Antibody Fv design against a Bacteroidales DUF721 protein

A tryptophan, set in a helix among glutamines and charged side chains, was the most distinctive residue of this site on the DUF721 domain-containing protein from Bacteroidales. The binder was an antibody Fv. Every structure and binding effect described here was computed, and none was measured.

Target sequence: MSRIERKQAISIGDALKEMFKRSKASATHNTRRIFMAWDEASGAREFTIKKYFRAGVLYITVKSSVLATQLNMQKTWLLEKINTILSDDPLFIKDDANVGFVNELRIK

Starting binder: VH: EVQLVESGGGLVQPGRSLRLSCAASGFDFIVLYEHWVRQAPGKGLEWVSGIYSDGSSTGYADSVKGRFTISRDNAKNSLYLQMNSLRAEDTALYYCAKNVLDLGPVPQLMRVWGQGTMVTVSS VL: DIQMTQSPSSVSASVGDRVTITCRATQGISSLLAWYQQKPGKAPKLLIYAASSLQSGVPSRFSGSGSGTDFTLTISSLQPEDFATYYCQQDARTPYTFGGGTKVEIK

Structure prediction before any mutation:
């Protein structure tokens, strides 16, 4: 059955493709979970123009500077809440090498 | 001025149902997370249920899971609590509470509270 | 579920006294904790959010501290209008549980 077939002809190239696909799919997946956690934590989904995540930093652009100021006043709470949501999310891959917990919020 | 007004309380027999309503007035901002909190006579506060403004995220205290259903009608700016299979221990003053973005930024805070509606469950 | 344990359940103090109320969570909640004041016959009022941030309009004699599982509300110099019951609430995970309350009585 499948275990005997697995021992046949697995090339280094196939293993690398699986590692690449797994890593890329995992990072894309985790980024989506982070964006959903922002929506839940902030309640500002309808006012959020752009979300971007790179190197542990979540970048948020919102519709107005007044809202950005208000959200920045609660930055610590939002960051902790986002990571709590992610910690409890069964679909979030907690030990992903590329996309993990949010380390910093930048809101404009 | 932001006001919340609860209604729908009353005296009911165990096993019966009630539906509580909370109407909000005096503001035009999106309500982010809304709560029902109850307080039995002479007792402390108990968080009962909460709902995100689009209905997508709900929570319930263990004591009410499976019996109570929180819902929201955004067009009417109203919050509801459907209470089924009522028990004597559900006897309490029921508050609705929520944040208003003008008053501060943390969406789950209860910055505005109603006066409460009394539910008495007794034979 | 996260349980919140407040102590003491009541305290009797004189005007001018320093009052300290503690709140302990059964699981880590970072700084996701709020403090509420309730006077008899009234709805609760928010005092402190995010463990230590003072809500607008609340007198500076109120302060909050802590992170993780152990939190403190301090009234630095008790005033007659501070006669009330105080509740902590965790904001981290549903159900968003309250502590059992601490009744502050004037001697």
């Amino acid at each position: 059955m499948s275990r005997i077939e697995r021992k046949q002809a697995i090339s280094i190239g196939d293993a690398l493709k699986e590692m690449f696909k797994r890593s890329k799919a995992s990072a894309t997946h985790n980024t989506r979970r982070i964006f959903m956690a922002w929506d839940e934590a902030s309640g500002a989904r309808e006012f959020t123009i752009k979300k971007y995540f790179r190197a542990g930093v979540l970048y948020i652009t919102v519709k107005s500077s007044v809202l950005a100021t208000q959200l920045n006043m609660q930055k610590t709470w939002l960051l902790e809440k986002i990571n709590t949501i992610l910690s409890d999310d069964p679909l979030f891959i907690k030990d992903d090498a590329n996309v993990g917990f949010v380390n910093e919020l930048r809101i404009k | 001025e932001v006001q919340l007004v609860e209604s729908g309380g009353g005296l009911v027999q165990p096993g019966r149902s009630l539906r509580l309503s909370c109407a909000a007035s005096g503001f035009d901002f999106i309500v982010l997370y809304e709560h029902w909190v109850r307080q039995a006579p002479g007792k402390g506060l108990e968080w009962v249920s909460g709902i995100y403004s689009d209905g997508s995220s709900t929570g319930y205290a263990d004591s009410v899971k499976g019996r109570f259903t929180i819902s929201r009608d955004n067009a009417k700016n109203s919050l509801y609590l459907q209470m089924n299979s009522l028990r004597a221990e559900d006897t309490a003053l029921y508050y609705c509470a929520k944040n208003v973005l003008d008053l501060g930024p943390v969406p789950q805070l209860m910055r505005v509270w109603g006066q409460g509606t009394m539910v008495t469950v007794s034979s | 579920d996260i349980q919140m344990t407040q102590s003491p359940s009541s305290v009797s103090a004189s005007v001018g006294d320093r009052v300290t109320i503690t709140c302990r969570a059964t699981q880590g909640i970072s700084s996701l904790l709020a403090w509420y004041q309730q006077k008899p016959g009234k709805a609760p009022k928010l005092l402190i959010y995010a463990a230590s941030s003072l809500q607008s309009g609340v007198p500076s004699r109120f302060s909050g501290s802590g992170s993780g599982t152990d939190f403190t509300l301090t009234i630095s110099s008790l005033q007659p209008e501070d006669f009330a019951t105080y509740y902590c609430q965790q904001d981290a995970r549903t159900p968003y549980t309250f502590g059992g309350g601490t009744k502050v009585e004037i001697k």

Numbering runs sequentially along each chain, without an antibody numbering scheme. Binder residues are marked VH or VL, and unmarked residues belong to the target. Each candidate was made from the parent, the best design up to that point, and compared with it.

In the starting model, the tryptophan, W77, was surrounded by CDR-H3 and all three VL loops. Nearby, K81 made hydrogen bonds with CDR-L3 and CDR-H3, and D88 formed a salt bridge with VL R93. CDR-H1 and CDR-H2 reached the target loop running from G43 to F47.

With VL L32T and VL A50N in place, the first candidate was predicted to fall far short of the parent. VL L32 in CDR-L1 had rested against W77, E80 and K81, and VL A50 in CDR-L2 against W77. The variant could not be docked reliably, so its contacts were unknown. Both replacements put polar groups beside the indole ring, which probably suited it less than a hydrocarbon surface, but their effects could not be separated.

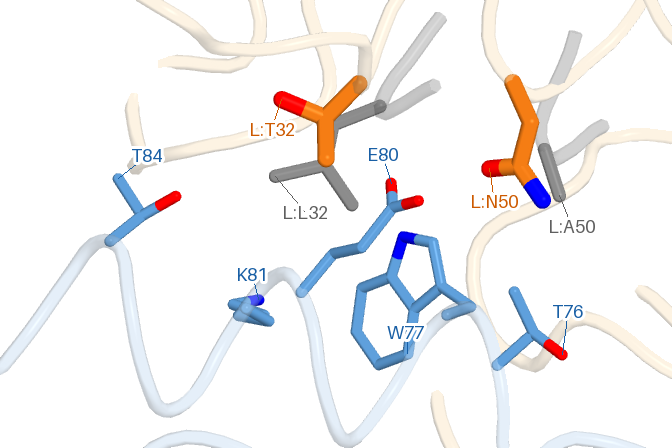
VL L32T and VL A50N near target T76, W77, E80, K81 and T84, with old side chains gray, new ones orange and target residues blue. Throughout, dashed lines are the polar contacts of just the one model drawn; the text follows the consensus of the predictions, so the two can differ.

The pair VH S57R and VL S30D kept predicted affinity about unchanged. In CDR-H2, the serine had only grazed E40, whereas arginine formed a salt bridge with it. In CDR-L1, aspartate still lay against E80 but brought like charges together. Attraction and repulsion may have cancelled, although the pose also shifted and rearranged the CDR-H3 contacts. Neither replacement was kept.

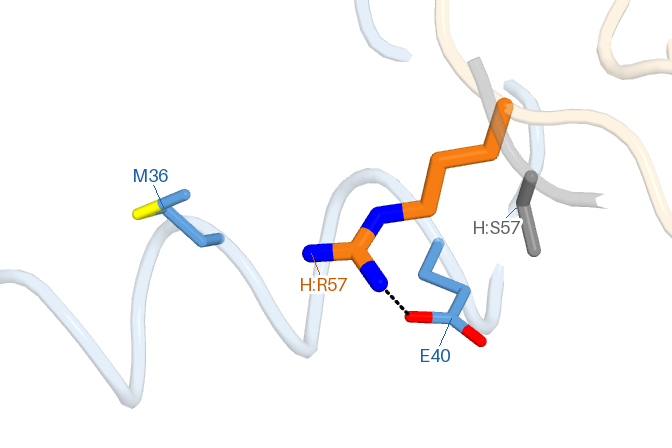
VH S57R with target M36 and E40.

The computed consequence of VH V106F was greatly weakened binding. This CDR-H3 valine had nestled against Q74 and W77, with a backbone hydrogen bond to Q74. Phenylalanine yielded no trustworthy model of the complex. The ring may have been too bulky for a space that suited a compact, branched side chain.

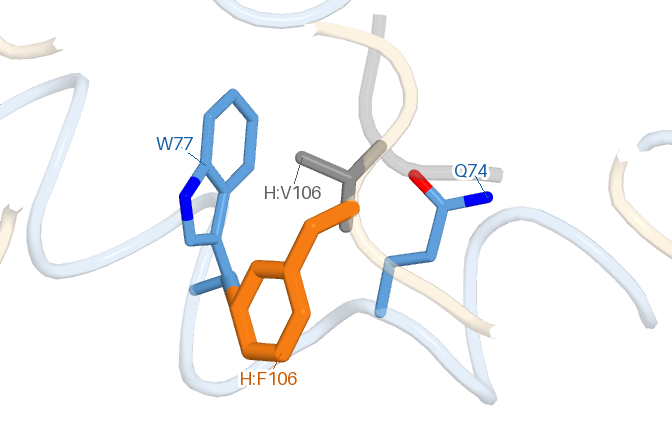
VH V106F with target Q74 and W77.

The VH M110F variant's modelled affinity seemed about the same as the parent's. The CDR-H3 methionine had no stable contact with the target, while phenylalanine reached Q74. The pose moved, and other contacts were traded: VH L101 met L71, for example, but VH V106 left W77. The exchange brought no clear benefit, and the parent stayed.

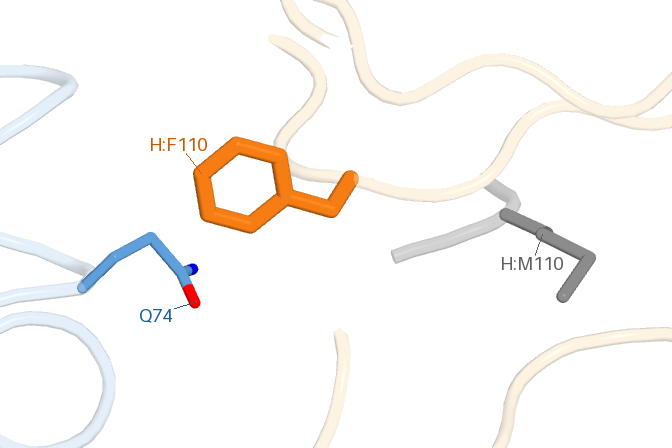
VH M110F with target Q74, the old binder superimposed on the new pose.

The model suggested that VH S57P left affinity higher than before. Proline gave up the serine's marginal contact with E40 and made no lasting one of its own. In CDR-H1, however, VH L32 now packed against A44 and F47, and VH Y33 hydrogen-bonded to the E40 backbone. Since proline restricts the backbone, it may have held CDR-H2 in a shape that helped the neighbouring loop settle. This candidate became the parent.

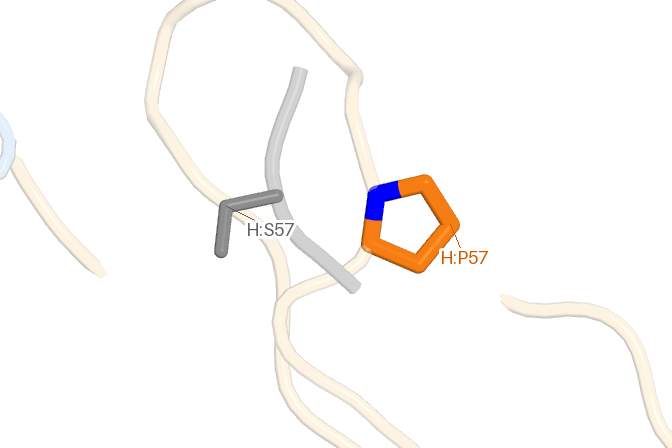
VH S57P, with the old binder superimposed on the new pose and no target residue close enough to draw.

For VH L32T, the predicted outcome against that parent was a loss. Leucine had covered G43, A44 and F47, and the shorter, polar threonine held none of them consistently. VH Y52 also left G43, though it gained a hydrogen bond to E40. This nonpolar patch apparently needed the reach and hydrophobic surface of leucine, which was retained.

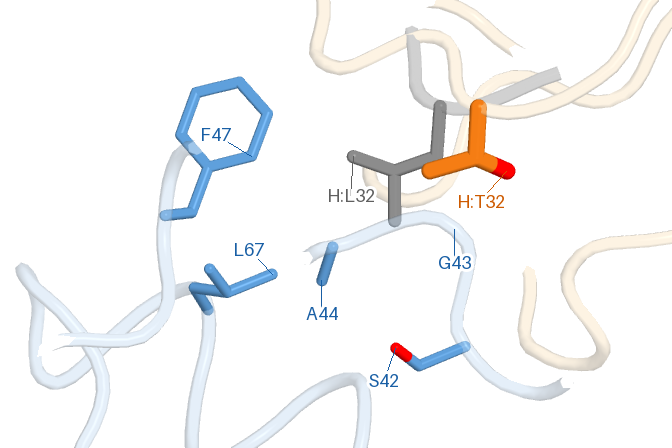
VH L32T with target S42, G43, A44, F47 and L67.

With VH M110F introduced into the proline-bearing parent, the binder underperformed in the prediction. This time neither methionine nor phenylalanine engaged the target steadily. VH P105 lost its packing against M73 and Q74, and VH V106 lost W77, suggesting that the ring disturbed CDR-H3 without adding anything in return.

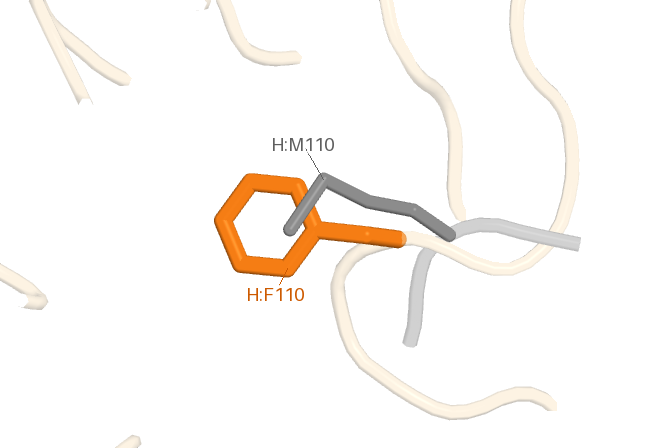
VH M110F in the VH S57P background, with no target residue close enough to draw.

VH N99H raised predicted affinity. Neither side chain at this position near the base of CDR-H3 had a persistent target contact. Elsewhere, VH Y33 gained packing against A41 and a hydrogen bond to the S42 backbone, and VH P107 met V66, while VH Y52 left G43 and VH P105 left M73 and Q74. The effect was probably indirect, through the way the loops were supported. The histidine was carried forward.

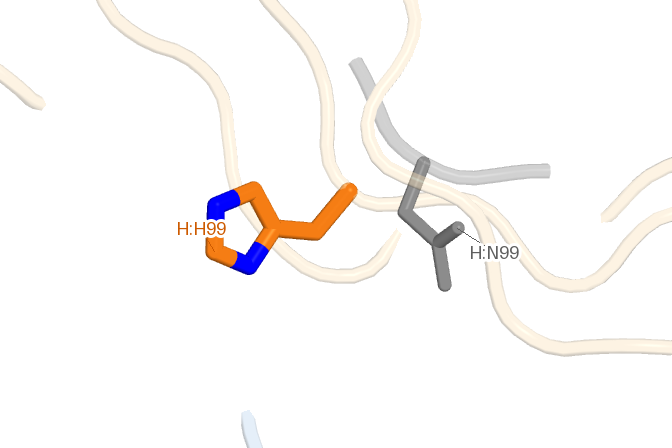
VH N99H, with no target residue close enough to draw.

The modelled result of VH Y33H was strengthened binding. The CDR-H1 tyrosine had hydrogen-bonded to the backbone from E40 through G43 and packed against A41, S42 and G43. Histidine kept the bonds to E40 and G43 and the packing against S42 and G43. A smaller polar ring may have fitted this exposed backbone more comfortably, but the contacts alone did not explain the gain. The candidate became the new parent.

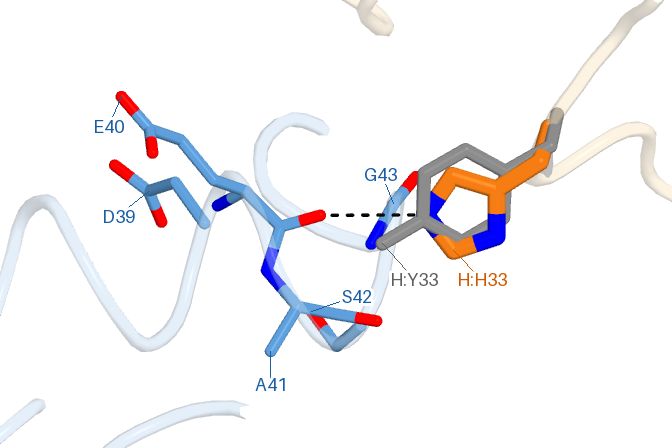
VH Y33H with target D39, E40, A41, S42 and G43.

When VH M110F was made in this parent, its computed affinity appeared lower. Again, neither residue held on to the target, and the only contact change was an added hydrogen bond from VH Y52 to E40, which did not account for the decline. Phenylalanine had helped in none of these backgrounds, so methionine remained.

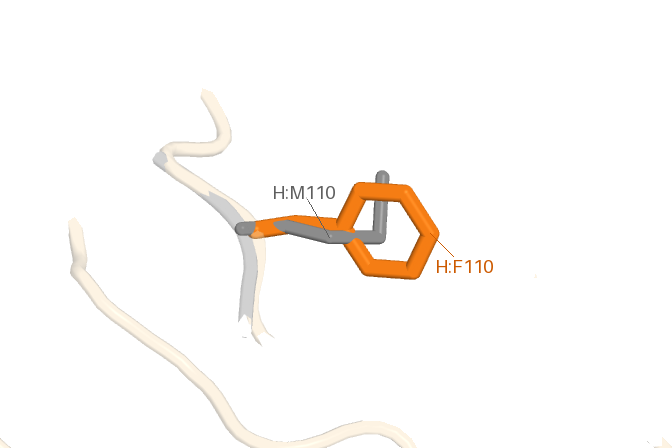
VH M110F in the parent carrying VH Y33H, with no target residue close enough to draw.

The model indicated that VL A92V left affinity far lower than before. The backbone of this CDR-L3 alanine had hydrogen-bonded to K81. Valine packed against T84 instead, and VL S30 switched from packing against E80 to hydrogen bonding with it. The branched side chain probably pushed the loop away from the lysine, a cost that the new packing did not repay.

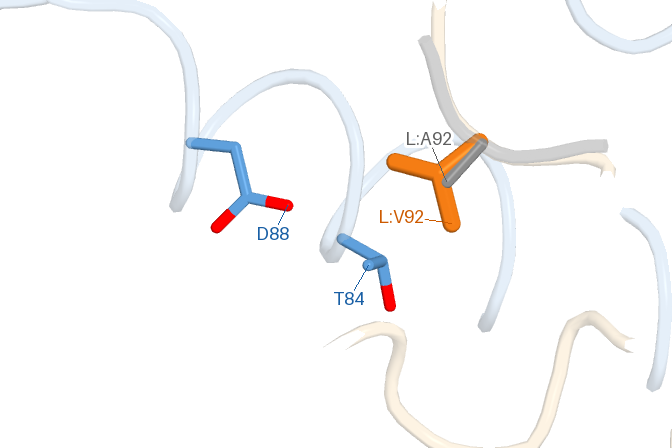
VL A92V with target T84 and D88, the old binder superimposed on the new pose.

Together, VH D54E and VL Y49W scored as a predicted gain over the parent. The CDR-H2 aspartate had by then lost its starting salt bridge to R45, and the longer glutamate only brushed R45 and E46. Its neighbour VH S53 gained hydrogen bonds to both, and VH Y52 packed against D39. In the framework, tryptophan lay against Q74 as tyrosine had, offering a broader ring, while VL D91 lost a hydrogen bond to W77. Either replacement or both could have been responsible, and both were carried forward.

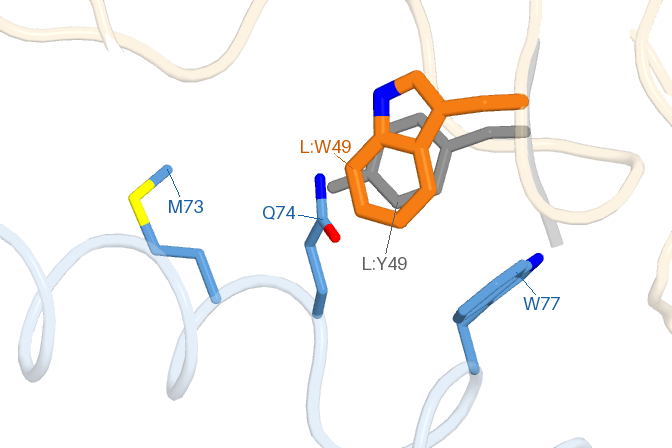
VL Y49W with target M73, Q74 and W77.

Carrying VL D91Q, the binder roughly matched the parent in the prediction. Glutamine preserved the CDR-L3 aspartate's packing against W77 and its backbone hydrogen bond to K81. It added a hydrogen bond to W77, while VH L109 lost contact with Q74. The negative charge seemed dispensable, plausibly because the link to K81 used the backbone. Aspartate was left in place.

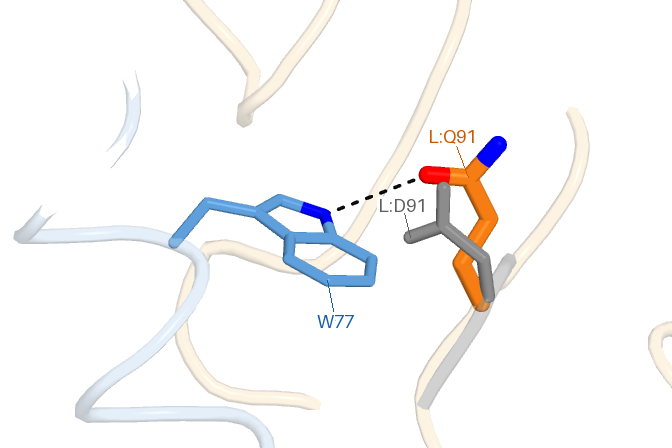
VL D91Q with target W77.

VL Y96A sharply lowered computed affinity. The CDR-L3 tyrosine had hydrogen-bonded to K81, which alanine could not reach. VH contacts with A41, D39 and R45 were also lost, and neither a new salt bridge from VH E54 to R45 nor a hydrogen bond from VH Y52 to E40 compensated. The tyrosine probably secured the lysine and may also have supported the adjacent VH loops.

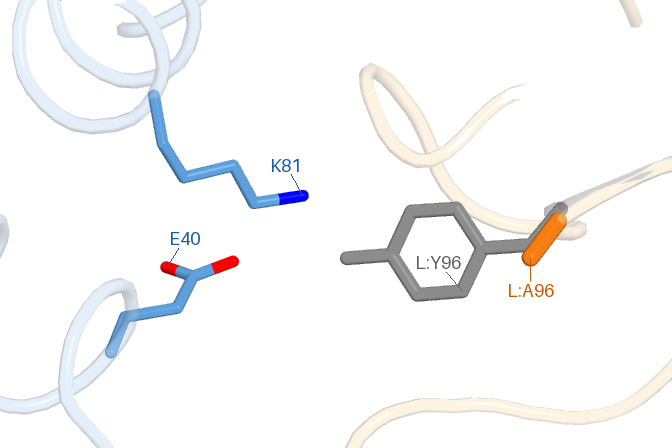
VL Y96A with target E40 and K81.

The expected consequence of VH P107A was largely preserved binding. The CDR-H3 proline had packed against V66 and made a backbone hydrogen bond to Q70, whereas alanine only skimmed both. Those contacts evidently contributed little on balance, but with no improvement the proline stayed.

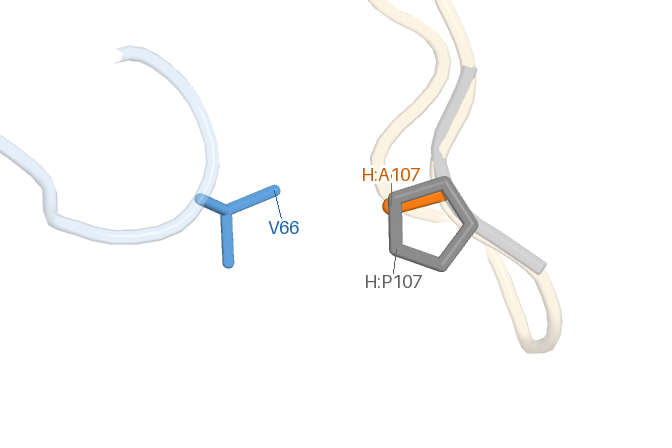
VH P107A with target V66.

The best design overall carried VH Y33H, VH D54E, VH S57P, VH N99H and VL Y49W. It was predicted to bind far better than the starting Fv, and its interface was modelled with confidence.

Final binder: VH: EVQLVESGGGLVQPGRSLRLSCAASGFDFIVLHEHWVRQAPGKGLEWVSGIYSEGSPTGYADSVKGRFTISRDNAKNSLYLQMNSLRAEDTALYYCAKHVLDLGPVPQLMRVWGQGTMVTVSS VL: DIQMTQSPSSVSASVGDRVTITCRATQGISSLLAWYQQKPGKAPKLLIWAASSLQSGVPSRFSGSGSGTDFTLTISSLQPEDFATYYCQQDARTPYTFGGGTKVEIK

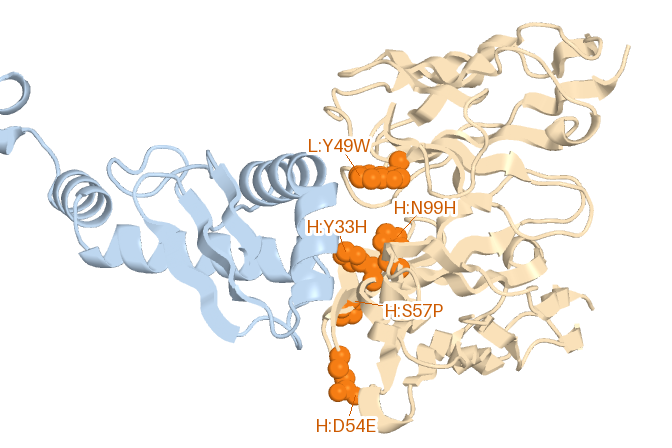
The final complex, with the target pale blue, the binder pale orange and side chains that differ from the start as orange spheres.

On the helix bearing W77, the predictions favored nonpolar packing from VL L32 and VL A50, a compact residue at VH 106, and hydrogen bonds to K81 from VL Y96 and the backbone of VL 91 and a small VL 92. VL R93 paired with D88 and VH leucines covered V66, L67 and Q70, though these were not varied. Across E40 to F47, they favored hydrophobic VH L32 and a histidine at VH 33 to bond with the target backbone. VH P57 and VH H99 helped without steady target contact, while VL W49 and VH E54 were supported only as a pair. The changes to avoid were polar replacements at VL 32 and VL 50 together, threonine at VH 32, added bulk at VH 106 or VL 92, phenylalanine at VH 110, and loss of the tyrosine that held K81.